Side-chain requirements of a minibinder for an actinomycete tyrosine recombinase domain

A binder for this site must cover nonpolar surface while satisfying the polar groups scattered through it. The target, a Tyr recombinase domain-containing protein from Actinomycetes, presents helices that mix aromatic and aliphatic side chains with hydroxyls and charges, together with an exposed strand and long loops. Burying such a surface releases water, but any polar group buried without a partner carries a cost.

Target sequence: MGFSRKRIGANGKPRYTAFYWDVRGKERSAGTFSTKKAADDAWQRAEVEIAAGKVGDRRRGRQTFRRYVEQEWFPNHVMEATTRQSYAYQLNKYILPELGPMRMAEILPVHIREWVLKLEKEDGAGAAAIRYSKVIADSIFTTALNDQIIALHPGKGVKTPPVPRKPRQIVTPEQFDTFYAALDGDAIRLLVRTEIETGMRWGELTEVRIKDLDLSLP

Starting binder, 90 residues: HSPRAKFQVAAAVRRNPDGSYEMTLMARDPETGEVMMSEGTSKEEGPEHPIDIFEFLEQALRNFGIDPDPEAILRITERLAEALFRERER

Here is the predicted structure of the unmutated complex.
Amino acid sequence: MGFSRKRIGANGKPRYTAFYWDVRGKERSAGTFSTKKAADDAWQRAEVEIAAGKVGDRRRGRQTFRRYVEQEWFPNHVMEATTRQSYAYQLNKYILPELGPMRMAEILPVHIREWVLKLEKEDGAGAAAIRYSKVIADSIFTTALNDQIIALHPGKGVKTPPVPRKPRQIVTPEQFDTFYAALDGDAIRLLVRTEIETGMRWGELTEVRIKDLDLSLP
Amino acid sequence: HSPRAKFQVAAAVRRNPDGSYEMTLMARDPETGEVMMSEGTSKEEGPEHPIDIFEFLEQALRNFGIDPDPEAILRITERLAEALFRERER
């Protein structure tokens, strides 16, 4: 919960500084005012903005997308060497040419829509490459939002080429077990047990290890 | 509506002797117990090959009636690409 603190200013009149706790638990100033009510209104407004997810670090939001990605996101993002190579390729080929020169806080959904259109119409990227590049960019914006570099995720709700739906293929549990057993040889297996929610609240993949997943049981 | 359906999902990759790789995604329907399966193949190598994995996962999950967060698909893609990398080093 925020607060205000009184002090006496240089002219002998009272001054009130508003304070609040940011999302990292650090004390931040919301300004200095001549009345306690104005100071209290200021820290209350800051807390409403935090709860609404609208707070961004103004100075860090002025950096370009390229600078943020190259200086902060890519070096500090935890990933394996193979993933790092793939992301570097996608960033340099499809993402940075359009988004790179734009300042982080100035990137809006309209710019993401224009970028997706450019990939399709000017760069000749296939639908899968567009969706893959978009999800990488979205991951970058998610990190920037969580780090309070931006106040709004510009990629949220922006459409990409759709994935066609096909009829489902159903196998018996016995057919599954037979196929799974055949993978013991030279096959690489990565088994992921996950809760997959339908709707707007997609569940996070939980940490699952191959030995923790038993698809042979009901 | 129910906001949650929990699916048990298994994904596997296998490299073929000719350098191509096979992908399998399976999911168990939580209401019926039925297992849905999709298979795919790709010849891509290098930095482009995760696009094929990503596309396969998108298509397979869509066919199963599952509409996951694209960032979740990205994380599974990363895991499968890493598994192929380790097999290549053998």

All structures and binding outcomes here are computed predictions, and none has been measured. Each step applies one or more swaps to the parent sequence, meaning the best design so far. Swaps are always in the binder, and residues of the target are identified as such.

(1) E78L probably leaves the binder holding the target less tightly. In the binder's second helix, E78 lies against target T83 and Y87 and hydrogen-bonds to the Y87 hydroxyl. Leucine keeps both neighbours but cannot form that bond, and binder E71 also loses its bond to target T142. Nonpolar contact alone appears insufficient here, and the swap is dropped.

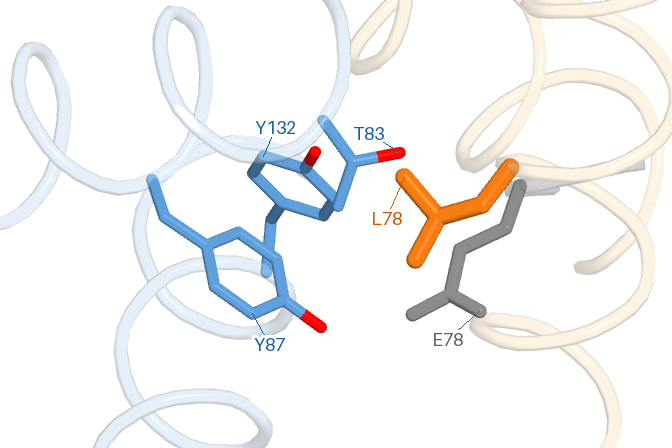
E78L beside target T83, Y87 and Y132, with the old side chain in gray, the new one in orange and target residues in blue. In every panel, a dashed line is a polar contact in that particular model; a bond that most other predictions lack is treated as absent in the text.

(2) The form carrying Q8E, I51P and Q59R is predicted to perform far worse than the parent sequence. In the first helix, I51 covers target A128, A129 and Y132, whereas proline misses A129 and may distort the helix. R59 gains a hydrogen bond to the backbone of target P164 but brings positive charge near target K166. Strand position 8 remains marginal. The blame cannot be divided, and none of the swaps is kept.

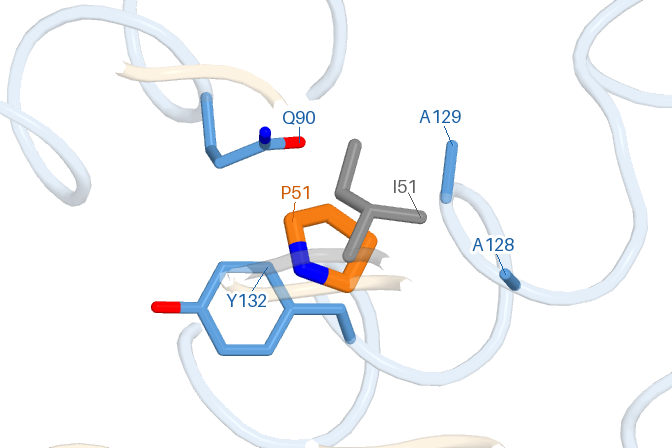
I51P with target Q90, A128, A129 and Y132.

(3) Following A11I, L74V and R79I, the binder is expected to bind about as strongly as before. In the second helix, L74 reaches target Y87, Y132, V135 and I136, while the shorter valine retains only Y132 and V135. Strand position 11 merely grazes the target, and position 79 makes no lasting contact. A smaller hydrophobic residue at 74 thus seems tolerable in this combination. The parent sequence stands.

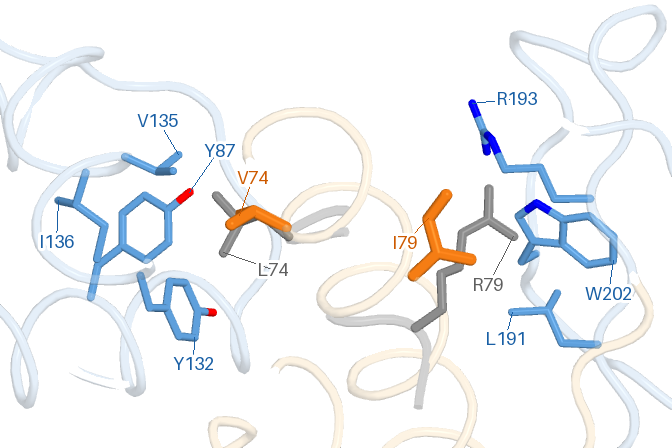
L74V and R79I with target residues including Y87, Y132, V135 and I136.

(4) E78Y presumably makes the binder far inferior to the parent sequence in binding the target. The ring adds contact with target S86 and Y132, but it hydrogen-bonds to Y132 instead of Y87, and binder E71 again loses target T142. Together with step 1, this suggests that the glutamate's bond to Y87 matters more than added surface. E78 stays.

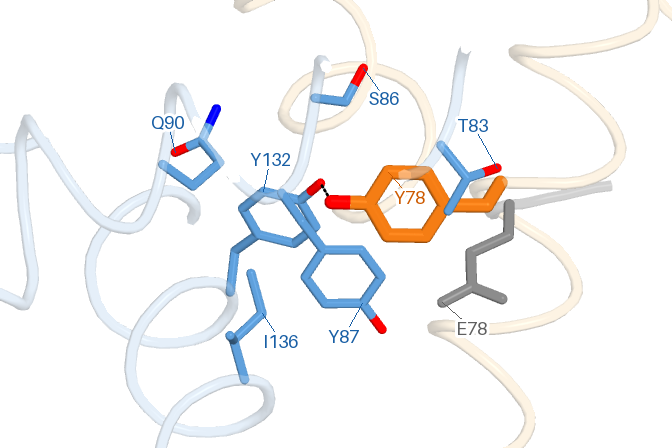
E78Y among target T83, S86, Y87 and Y132.

(5) Together, R28Y, F54W and E71Y probably weaken binding. F54, in the first helix, rests against target R131, Y132 and V135, and tryptophan extends this to A128. Y71 keeps target S139 and reaches V135 but lacks the glutamate's bond to T142, while Y28, on the second strand, finds no regular partner. The binder moves, and its loop residues 66, 68 and 69 leave target W202. The larger rings may fit poorly, though none is tested alone, and all are discarded.

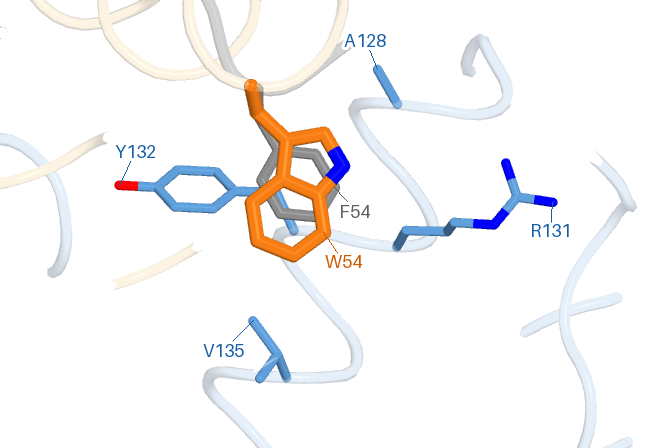
F54W with target A128, R131, Y132 and V135.

(6) The G65E form is predicted to perform on a par with the parent sequence. This loop position only brushes the target, at R165 before and R168 afterwards, and the new carboxylate forms no salt bridge. Elsewhere, backbone bonds to target I196 and T198 appear as some contact with W202 disappears. Proximity to arginines is apparently not enough, and G65 is retained.

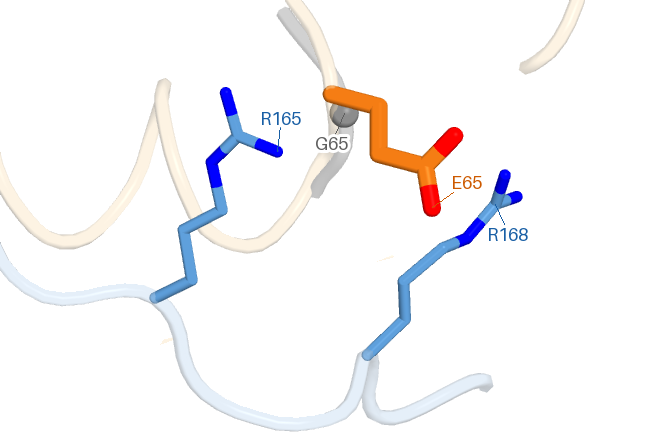
G65E near target R165 and R168.

(7) Following P50Y, the binder is predicted to bind more strongly. In the first helix, proline scarcely reaches target S86 and Y132. Tyrosine spans the gap, lying against target T82, T83, S86 and Y132 and hydrogen-bonding to both threonines, including the T83 backbone. A ring with a polar tip plausibly suits this hydroxyl-rich surface. Binder E55 also gains a salt bridge to target R131, and R28 meets target F176. This design becomes the parent sequence.

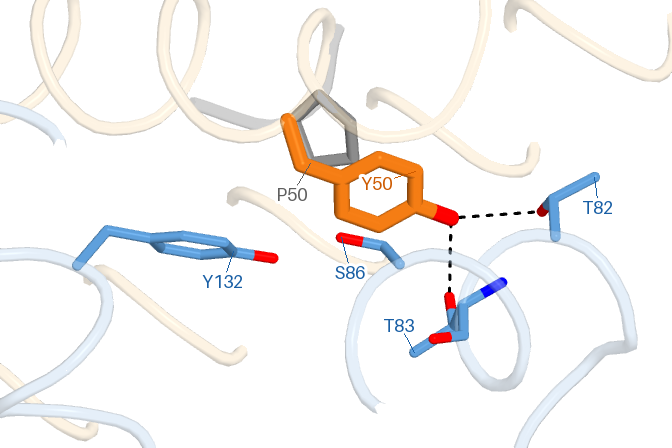
P50Y with target T82, T83, S86 and Y132.

(8) In computed binding, K6R, M37E and E39T leave the binder level with the parent sequence. Loop residue 6 loses its salt bridge to target E195, but also its unfavourable proximity to R193. On the third strand, E37 keeps the backbone bond to target Q169 and the contact with V171, as expected for pairing that relies on the main chain. Position 39 loses only a faint contact with Q169. The set is not adopted.

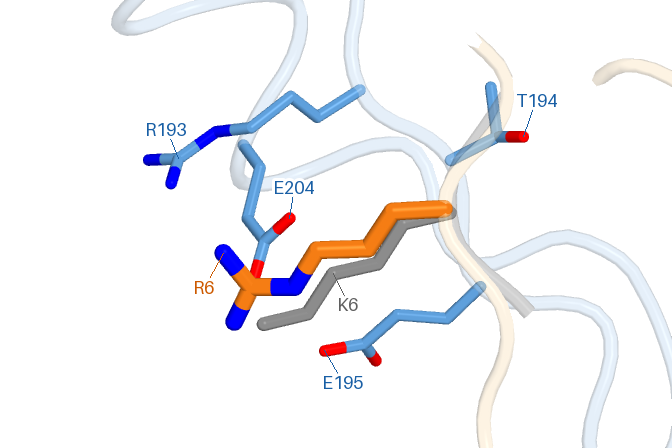
K6R near target R193, T194, E195 and E204.

(9) M26I probably leaves binding just as tight. Both side chains, projecting from the second strand, meet target F176 and F179, so this aromatic patch seems to accept either hydrophobic shape. The binder resettles, with R28 losing target F176 and D177 and F64 gaining a backbone hydrogen bond to target R168. M26 remains.

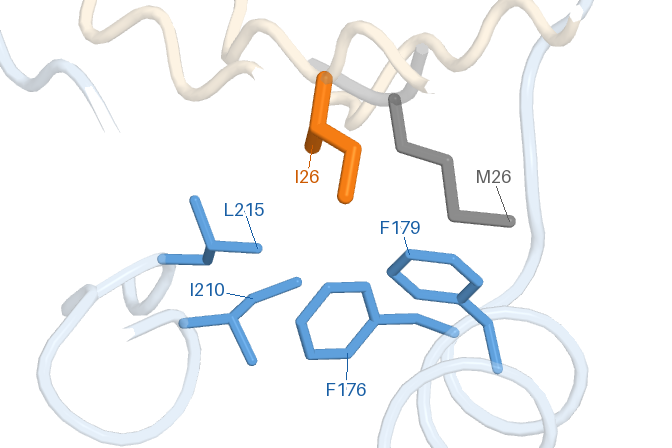
M26I with target F176, F179, I210 and L215.

(10) With K6R alone, the binder is modelled as performing on a par with the parent sequence. This time arginine preserves the lysine's salt bridge to target E195, although the binder's placement changes. Since step 8 lacks that bridge and fares similarly, it probably contributes little. The parent sequence is unchanged.

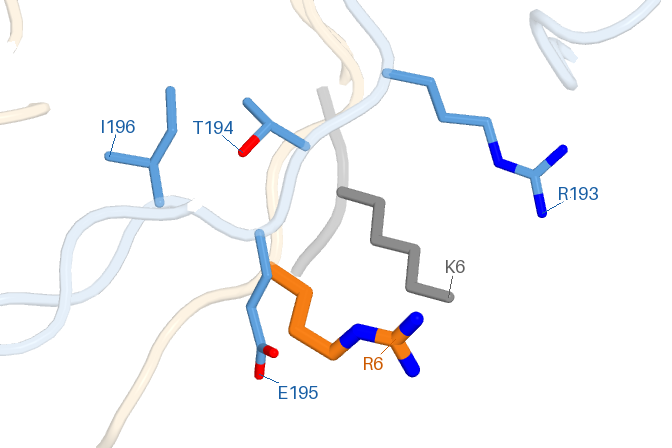
K6R beside target R193, T194, E195 and I196.

(11) Following P3G, F7R and E58D, predicted binding is far weaker. In the opening loop, G3 loses a slight contact with target I196, while R7 lies against I196 and forms a backbone bond with T194. In the first helix, the shorter D58 keeps the salt bridge to target R131 but no longer reaches V163. The binder shifts, and its R28 and E55 lose their salt bridges to target D177 and R131. These losses may outweigh the new backbone pairing, but no single swap can be blamed, and none is kept.

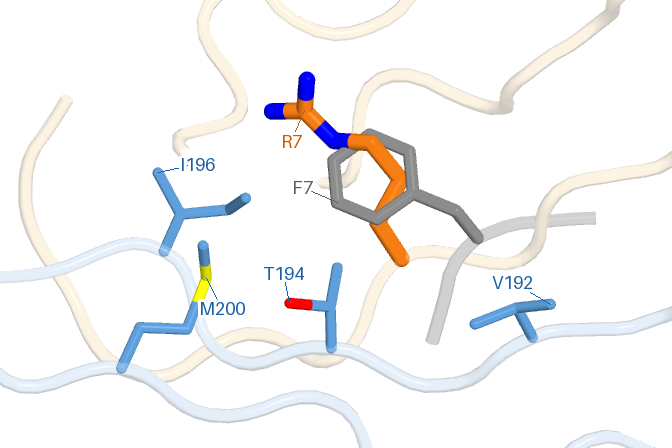
F7R with target V192, T194, I196 and M200.

(12) P3L, E82N and A83F presumably make the binder inferior to the parent sequence. In the second helix, N82 removes a repulsion with target E80 and hydrogen-bonds to target T82 as well as T83. F83 trades target R209 for I188 while keeping I210, and L3 stays peripheral. These local changes do not explain the result, although binder Y50 loses its packing against target T82 and E55 its salt bridge. The swaps are dropped.

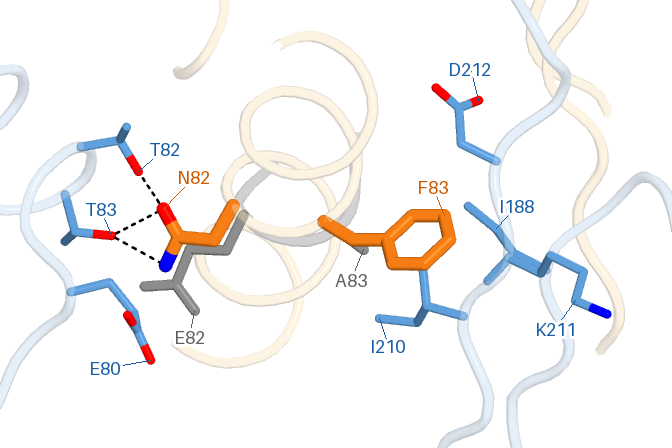
E82N and A83F with target residues including E80, T82, T83, I188 and I210.

(13) F54N probably leaves the binder holding the target far less tightly. No reliable bound arrangement emerges, so the new contacts cannot be described. A small polar amide presumably cannot replace the ring that covers target R131, Y132 and V135. Because the swap is made alone, it points directly to the importance of F54, which is retained.

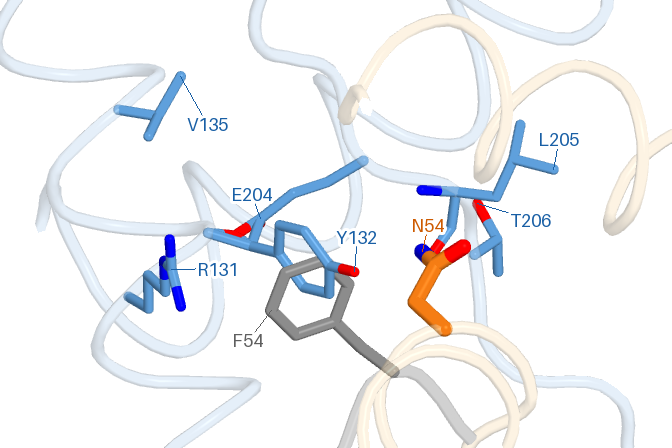
F54N with target residues including R131, Y132 and V135.

(14) The R28E form is expected to perform about as well as the parent sequence. Arginine lies against target F176 and pairs with D177, whereas glutamate engages neither. The binder shifts and gains a backbone bond between its A11 and target L190, which may compensate. The salt bridge appears dispensable, but the swap is not carried forward.

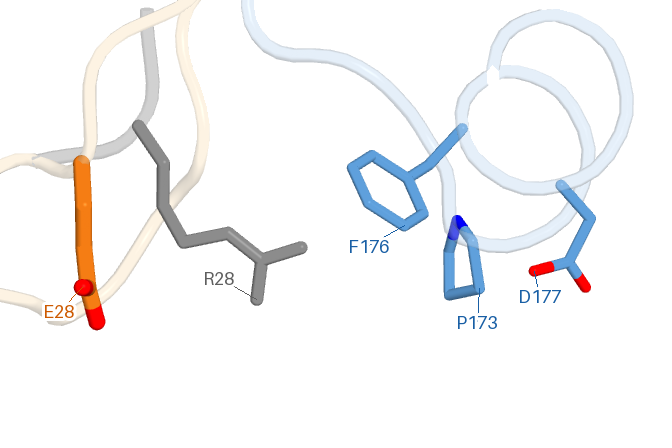
R28E near target P173, F176 and D177.

(15) Following R4D, M37E and D67E, the binder is predicted to bind more strongly. Loop residues 4 and 67 give up, respectively, a salt bridge to target E195 and contact with target M200, and neither finds a new partner. E37 preserves the strand pairing with target Q169 and the contact with V171. Several binder residues also leave target W202. The contacts do not explain the gain, and no swap can claim it individually. All are carried into the new parent sequence.

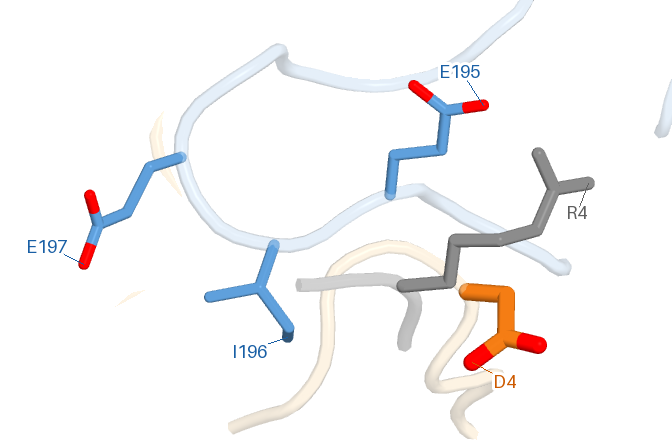
R4D near target E195, I196 and E197.

(16) In predicted binding, A10V, L74N and E78S make the binder far inferior to the parent sequence. On the first strand, V10 loses the alanine's contact with target F179 and Y180. N74 hydrogen-bonds to target Y87 but, of the leucine's nonpolar contacts, keeps only V135. S78 hardly reaches target T83 and lacks the bond to Y87. The binder moves, and E71 leaves target S139 and T142. Disruption of the second helix's contacts is a plausible cause, though the swaps are not separated, and they are rejected.

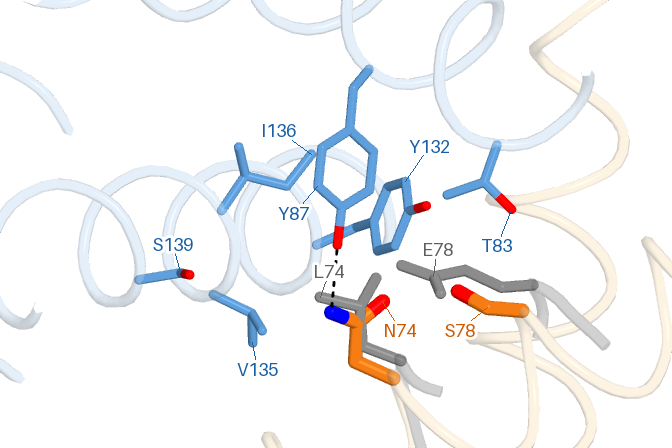
L74N and E78S with target T83, Y87, Y132, V135, I136 and S139.

The best design overall is that of step 15, combining P50Y with R4D, M37E and D67E. Its interface is modelled with confidence, and it is predicted to bind far better than the starting binder.

Final sequence: HSPDAKFQVAAAVRRNPDGSYEMTLMARDPETGEVMESEGTSKEEGPEHYIDIFEFLEQALRNFGIEPDPEAILRITERLAEALFRERER

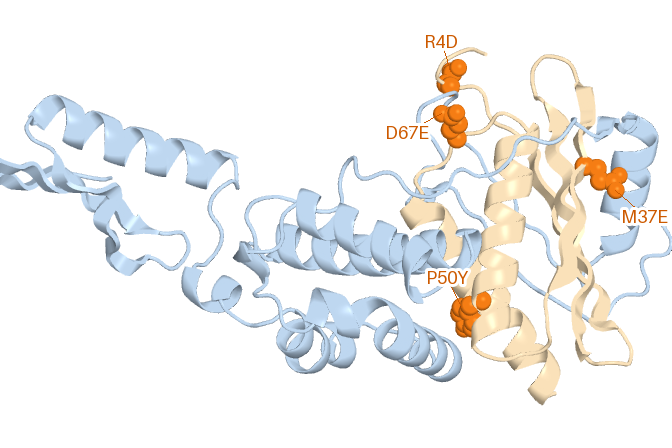
The final complex, with the target in pale blue, the binder in pale orange and side chains that differ from the start as orange spheres.

The predictions favor a binder that covers the target's helical face around Y132 while pairing its hydroxyls. The clearest preferences, each supported by single swaps, are tyrosine at binder position 50 against target T82 and T83, phenylalanine at 54 over target R131, Y132 and V135, and glutamate at 78 bonded to target Y87. Evidence from combined swaps also favors aliphatic residues at 51 and 74, and glutamates at 58 and 71 facing target R131 and T142. Beyond this face, the models retain backbone pairing of binder residues 35 and 37 with target V171 and Q169, and accept methionine or isoleucine at 26 against target F176 and F179. Salt bridges from binder positions 4, 6 and 28 appear optional. The changes to avoid are a small polar residue at 54, a nonpolar or bulky replacement at 78 and, less certainly, proline at 51 or a polar residue at 74.